Designing a minibinder for a ChrR-like cupin

The target is a ChrR-like cupin domain-containing protein from unclassified Candidatus Rokubacteria, and the sequence shown may be one domain of it.

Target sequence: MTAPPVSLYVDPASRAWVERRPGVHWKTLWEEGDRRAVLIRYDAGAVIPRHRHLGDEQIWVLEGAVSDDTGVCRAGAYARRPPGCVHTVTSKDGALVVALMSGSTEPC

The site lies mostly on strands and mixes charged side chains with prolines. The binder has 72 residues and three helices.

Starting binder: NRLARRLLRNAEKIAAQYADDEDRAVRRAIRRKLRRSPGATAGDTERVIRRIDALMREYRRRHGIPPGRGSQ

This is the structural model for those sequences.
Amino acid sequence: MTAPPVSLYVDPASRAWVERRPGVHWKTLWEEGDRRAVLIRYDAGAVIPRHRHLGDEQIWVLEGAVSDDTGVCRAGAYARRPPGCVHTVTSKDGALVVALMSGSTEPC
Amino acid sequence: NRLARRLLRNAEKIAAQYADDEDRAVRRAIRRKLRRSPGATAGDTERVIRRIDALMREYRRRHGIPPGRGSQ
């Protein structure tokens, strides 16, 4: 029995980029348990090595594009990585992406 | 063992590429890969894991990545 939660407003400019992997930078917008929303910047040529999603990931591309072996998600578009999805992600020319994620990934 | 030597030669690159993954998931992947390699000993595997673990922690520290993101 607690007060209902209120809206969270986040100004991304107030957060620092953290390079989580070479060429892949995060700004965490919020995080609760295993769930989080993150702004991700891919430098041109960035690669996330082959991995399996153990949770769910939804992305919206704001600028540029990200690709895997089955498709490309360009600015204005959406992609979902359901649990069990295995892929390598690349961004030839760079990208800015909002991701809503739960759970983790594992290398494979 | 040839695979173990290659992983050690490339350990800094590997550690950077996997720095955002959970430590135990990375260890599992290394063990699986070396178990399938002819001639890899338990000693080879432990040496590779120890080196990559250390480099992953160093990368995370250098880049301000929280040590406990999703890991146990």

At the start, binder helix 1 rests against target prolines P22, P49 and P107. The following loop pairs two aspartates with target R20 and R21, while helix 2 meets target E106. All structures and effects on binding described here come from computation, and none is measured. Each round mutates the current lead, the best design so far. Residues belong to the binder unless marked as the target's.

1. Problem: What does A16→L do in helix 1? Solution: It is predicted to impair binding greatly. Alanine sits against target P22, and with leucine the binder has no reliable placement. The extra bulk may disturb this fit, but no modelled contacts show how.

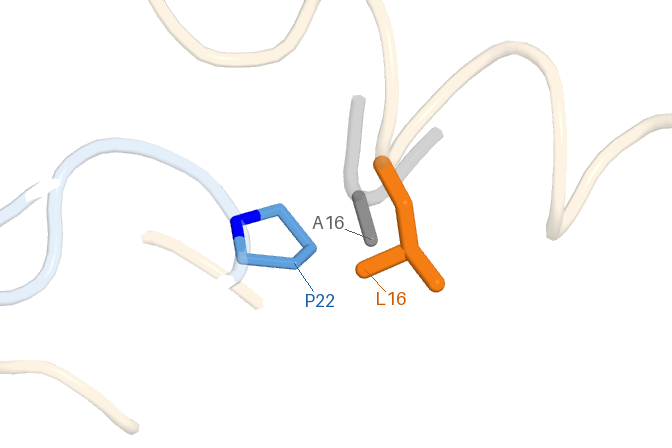
A16→L beside target P22, with the old side chain gray, the new one orange and target residues blue. The close-ups each come from a single predicted structure, whose polar contacts are dashed; the text follows the consensus of the predictions, so the two can differ.

2. Problem: How does A25→Y + G70→H fare? Solution: The pair is predicted to improve binding and becomes the current lead. In helix 2, alanine touches only target E106, whereas the tyrosine ring also reaches target L54. E22 gains a hydrogen bond to target S104, though D20 loses contact with target R21 and R32 nears the like-charged target R52. H70, in the tail, has no steady partner. Wider packing is a plausible cause, but neither mutation is tested alone.

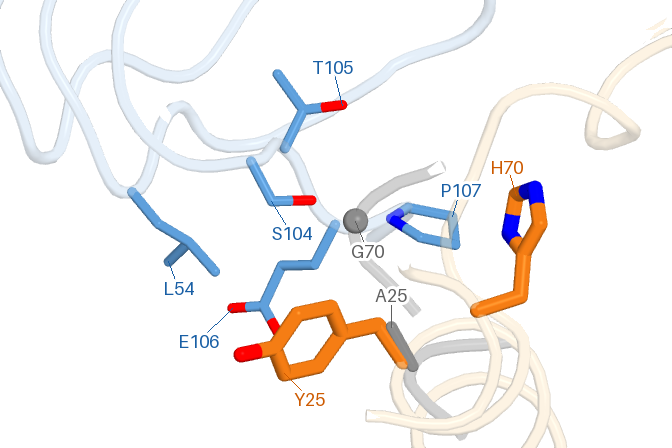
A25→Y + G70→H, with target L54, S104 and E106.

3. Problem: What follows from Q17→E + Y18→F + Y25→A? Solution: Binding is predicted to be severely impaired, and no dependable pose emerges. In the current lead, Q17 touches target P49 and makes a backbone hydrogen bond to target R21, while Y18 lies against target P107. The variant adds a charge and removes both a hydroxyl and the ring at position 25; any of these could matter.

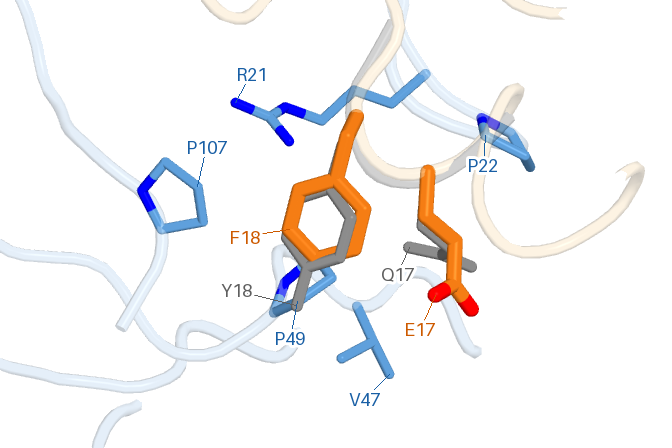
Q17→E + Y18→F near target R21, P49 and P107.

4. Problem: What about V26→M + Y59→M, in helices 2 and 3? Solution: They are predicted to impair binding sharply. V26 only grazes target P107, but Y59 leans on target R21. A flexible methionine may be a poor substitute for a flat ring against arginine, though the variant's pose is too uncertain to tell.

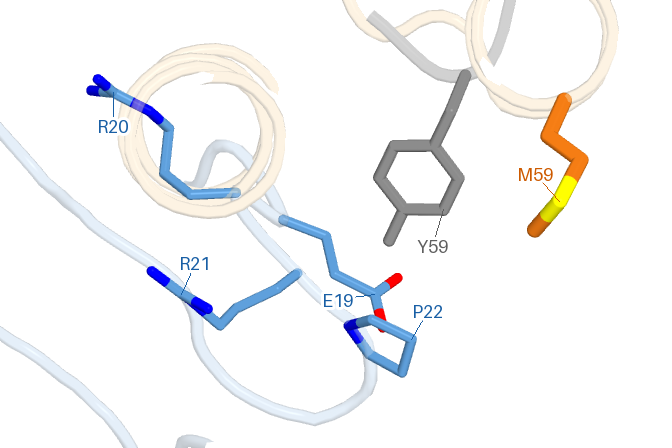
Y59→M overlaid on the current lead's pose, near target R21 and P22.

5. Problem: How does Q17→E + Y18→L + Y25→E compare? Solution: Predicted binding is greatly impaired, with no settled pose. The rings that cover target P107, L54 and E106 are gone. Glutamate at position 25 might also repel target E106.

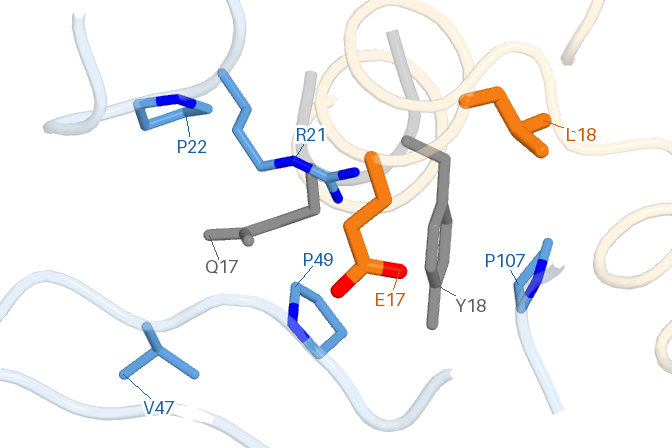
Q17→E + Y18→L overlaid on the current lead's pose, near target P49 and P107.

6. Problem: What is the effect of A16→F + D20→Y? Solution: The pair is predicted to impair binding heavily, leaving the binder's position uncertain. Tyrosine cannot replace the salt bridge from D20 to target R20, and phenylalanine adds bulk beside target P22. Either change could be responsible.

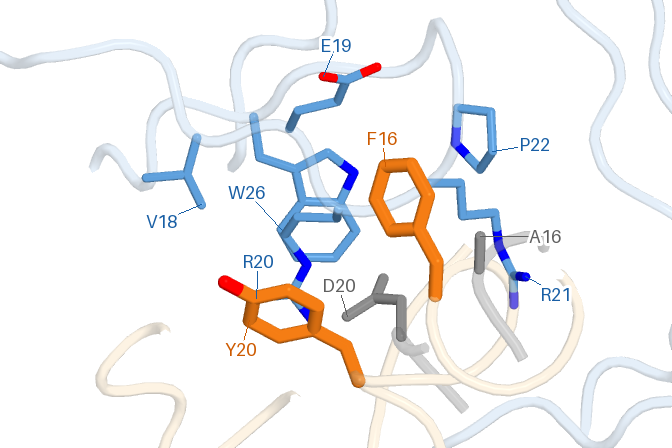
A16→F + D20→Y near target R20, R21 and P22.

7. Problem: What happens with A16→T + A19→S + Y25→E? Solution: A large impairment of binding is predicted, without a trustworthy pose. Polar groups replace the alanines that touch target P22 and brush target R20. As in round 5, an acid replaces the ring beside target E106, so repulsion may contribute.

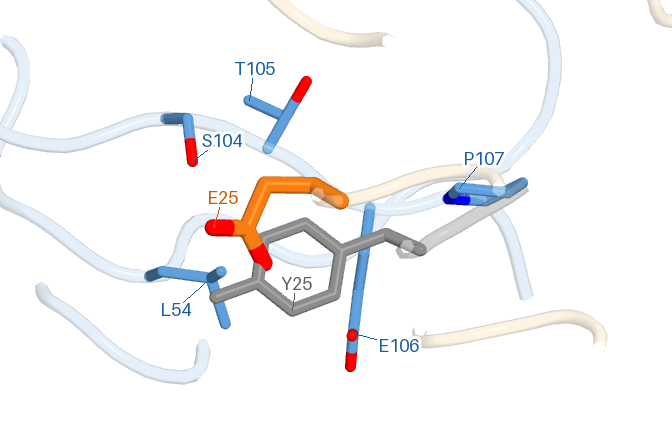
Y25→E near target L54 and E106.

8. Problem: How does A16→Q + E22→W + Y25→R turn out? Solution: It is predicted to impair binding strongly. The mutations enlarge the residue beside target P22, replace the glutamate bonded to target S104 and remove the ring on target L54. With no reliable complex to inspect, the cause stays open.

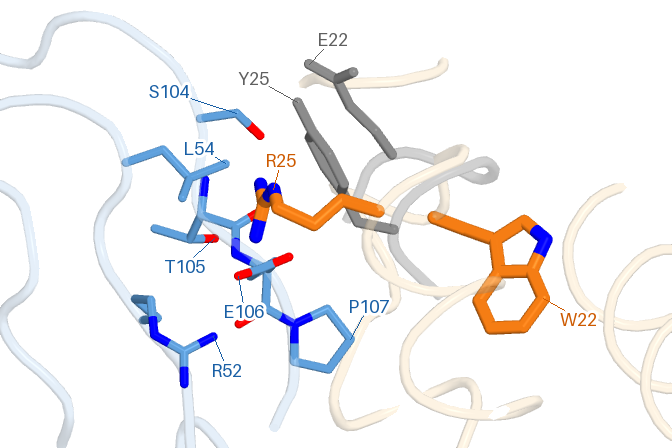
E22→W + Y25→R overlaid on the current lead's pose, near target L54, S104 and E106.

9. Problem: What does D21→W do in the loop after helix 1? Solution: It is predicted to improve binding and is carried forward. Aspartate forms a salt bridge with target R21 and touches target P107. Tryptophan gives up the charge pair but lies against target R21, I48, P49, H51, T105, E106 and P107, and hydrogen bonds to target T105. Its broad ring spans several segments of the target, which probably more than repays the lost salt bridge. R69 also no longer sits near the like-charged target R36.

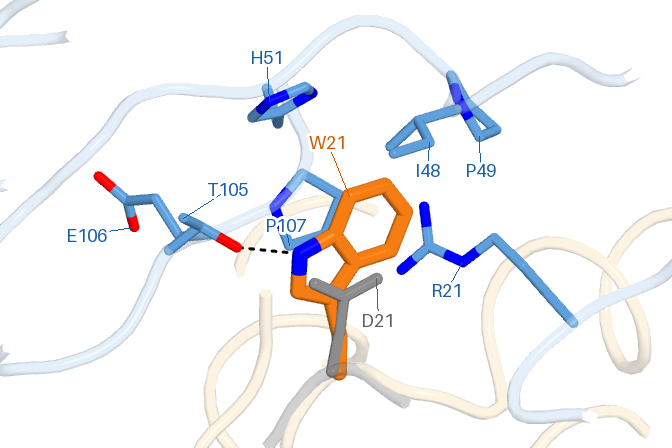
D21→W among target R21, I48, P49, H51, T105 and P107.

10. Problem: What comes of Y25→R + M56→K + S71→G? Solution: Predicted binding improves, and all three enter the current lead. R25 gives up tyrosine's contact with target L54 but forms a salt bridge with target E106, as R28 does. K56, in helix 3, makes no lasting contact. G71 trades serine's hydrogen bonds with target R36 and T105 for one from its own backbone to target T105. Q72 gains a backbone hydrogen bond to target R21, while W21 and A29 lose some packing. Charge pairing and a more flexible tail may both help, but their shares are unknown.

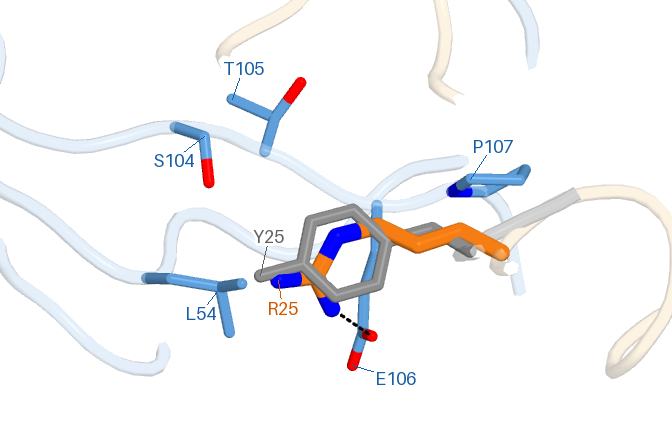
Y25→R near target L54 and E106.

11. Problem: How does A16→W + I65→D fare? Solution: Binding is predicted to be greatly impaired. W16 keeps target P22 and also reaches target E19 and R21. However, Q17 shifts from target P49 to target P22, Y59 leaves target R21 and P22, and D65 loses isoleucine's contact with target R20. These losses seem to outweigh the added packing.

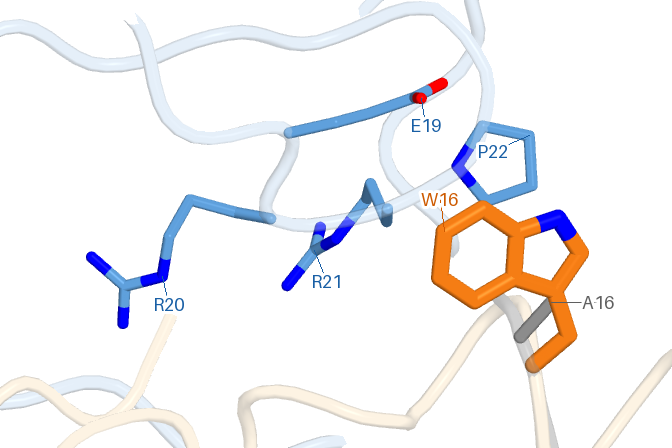
A16→W near target E19, R21 and P22.

12. Problem: What about A19→L + Y59→F + R69→M? Solution: The set is predicted to impair binding severely, and no clear pose results. A19 only skims target R20, and R69 skims target D34 and S104. Y59, which rests on target R21 and P22, keeps its ring but loses its hydroxyl. These contacts do not readily explain so large a drop.

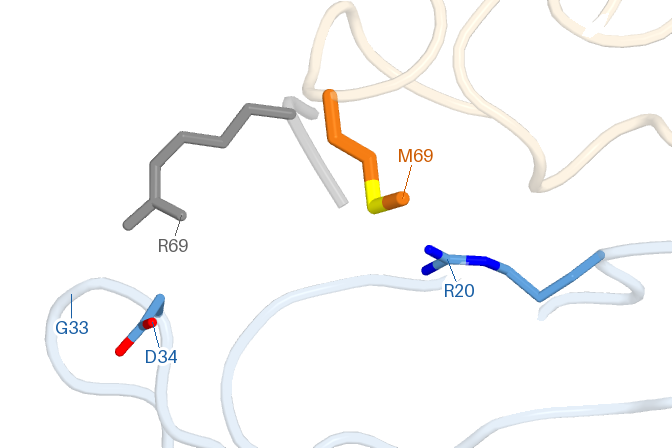
R69→M overlaid on the current lead's pose, near target R20, G33 and D34.

13. Problem: What does I65→D do alone? Solution: It is predicted to impair binding greatly. In the loop after helix 3, isoleucine lies against target R20. Aspartate could in principle pair with that arginine, yet finds no stable contact, suggesting that nonpolar packing matters here. This mutation could account for round 11 without W16.

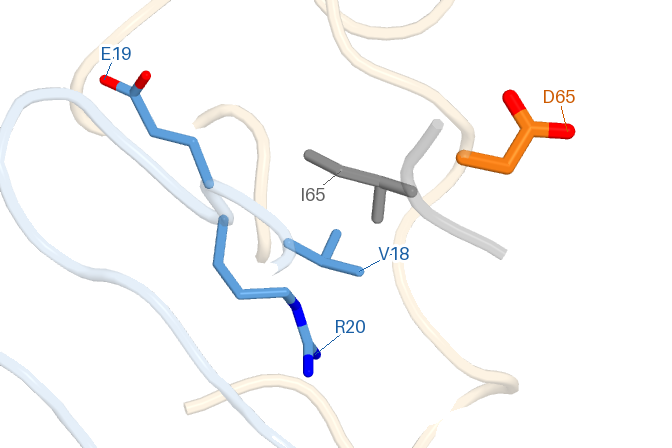
I65→D near target V18, E19 and R20.

14. Problem: What follows from Q17→E + Y18→L? Solution: Predicted binding is sharply impaired, with no convincing placement. Q17 and Y18 both meet target P49, and Y18 also covers target P107. Aromatic rings stack well on proline, so leucine may fit less well, though the new charge could also be at fault. Unlike round 5, this loss involves no change at position 25.

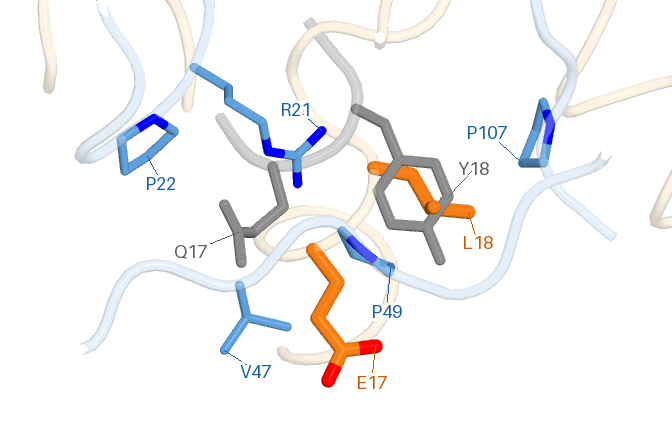
Q17→E + Y18→L near target R21, P49 and P107.

15. Problem: How does W21→E + H70→A compare? Solution: The pair is predicted to impair binding heavily. E21 restores a salt bridge to target R21 and still bonds to target T105, but no longer covers target I48, P49 and H51. Alanine loses the hydrogen bond to target E31 and the packing against target R36 that H70 makes in the current lead. Both losses may count, and the first agrees with round 9.

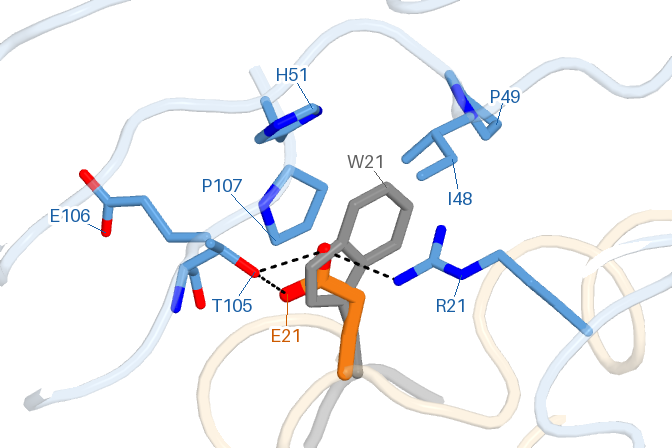
W21→E among target R21, I48, P49, H51 and T105.

16. Problem: What is the effect of A16→L + Q17→N? Solution: It is predicted to impair binding. L16 still touches target P22. N17 keeps the backbone hydrogen bond to target R21 but loses target P49, probably because it is shorter than glutamine. Y59 also slips off target P22.

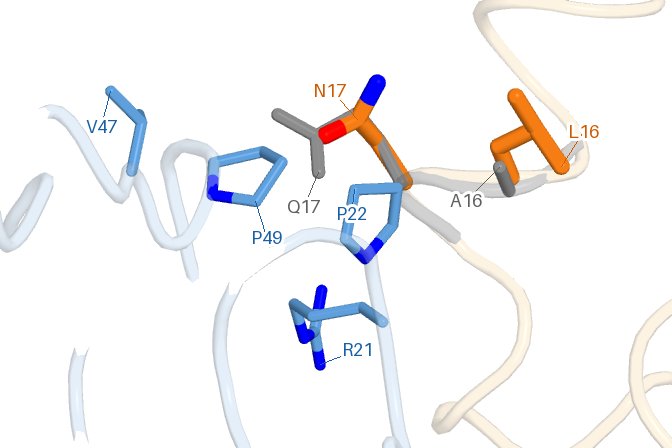
A16→L + Q17→N near target R21, P22 and P49.

17. Problem: What happens with Q17→N + W21→R + R69→S? Solution: A large impairment of binding is predicted, and the pose is unresolved. Arginine removes the tryptophan ring and may be repelled by target R21. The shorter side chains at positions 17 and 69 could add to the loss.

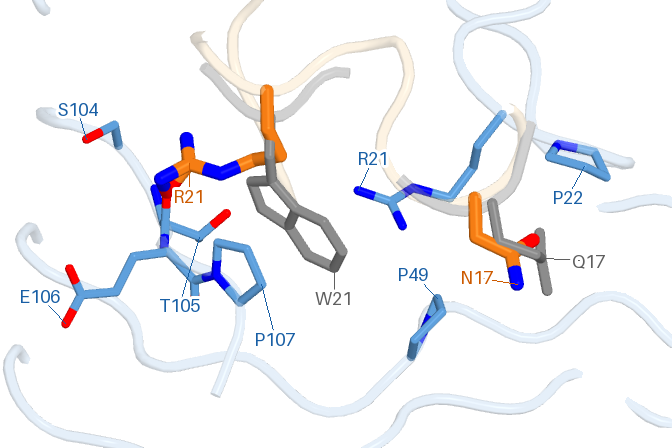
Q17→N + W21→R near target R21, P49 and P107.

The best design comes from round 10 and is predicted to bind far better than the start. Relative to that start, it carries D21→W + A25→R + M56→K + G70→H + S71→G.

Final binder: NRLARRLLRNAEKIAAQYADWEDRRVRRAIRRKLRRSPGATAGDTERVIRRIDALKREYRRRHGIPPGRHGQ

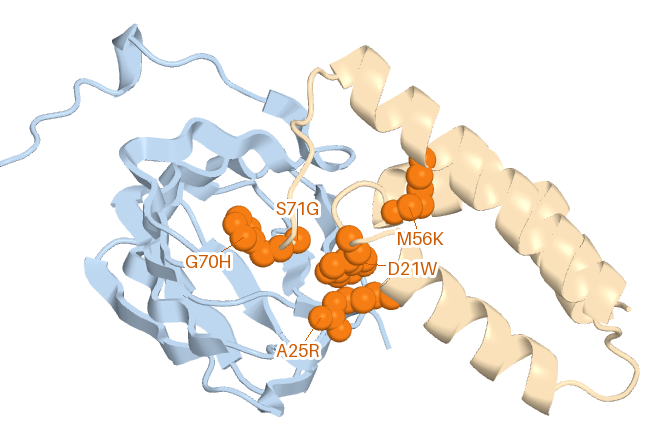
The final complex, with the target pale blue, the binder pale orange and side chains that differ from the start as orange spheres.

The predictions favor a large aromatic residue at binder position 21, spanning target R21, I48, P49, H51 and P107; tryptophan there is the only gain traced to a single mutation. They also favor nonpolar I65 against target R20.

Other preferences rest on combined mutations or modelled contacts: Q17 and aromatic Y18 on target P49, acidic D20 at target R20, basic R25 and R28 at target E106, and Y59 on target R21 and P22. Tyrosine also appears to suit position 25. In the tail, H70, G71 and Q72 supply hydrogen bonds to target E31, T105 and R21.

The predictions favor keeping A16 small, although only leucine is tested alone there. They disfavor aspartate at position 65, charged replacements for W21, and combinations that put glutamate at position 25 or alter Q17, Y18 or Y59. Beside this target's arginines, an opposite charge is not expected to make up for lost packing.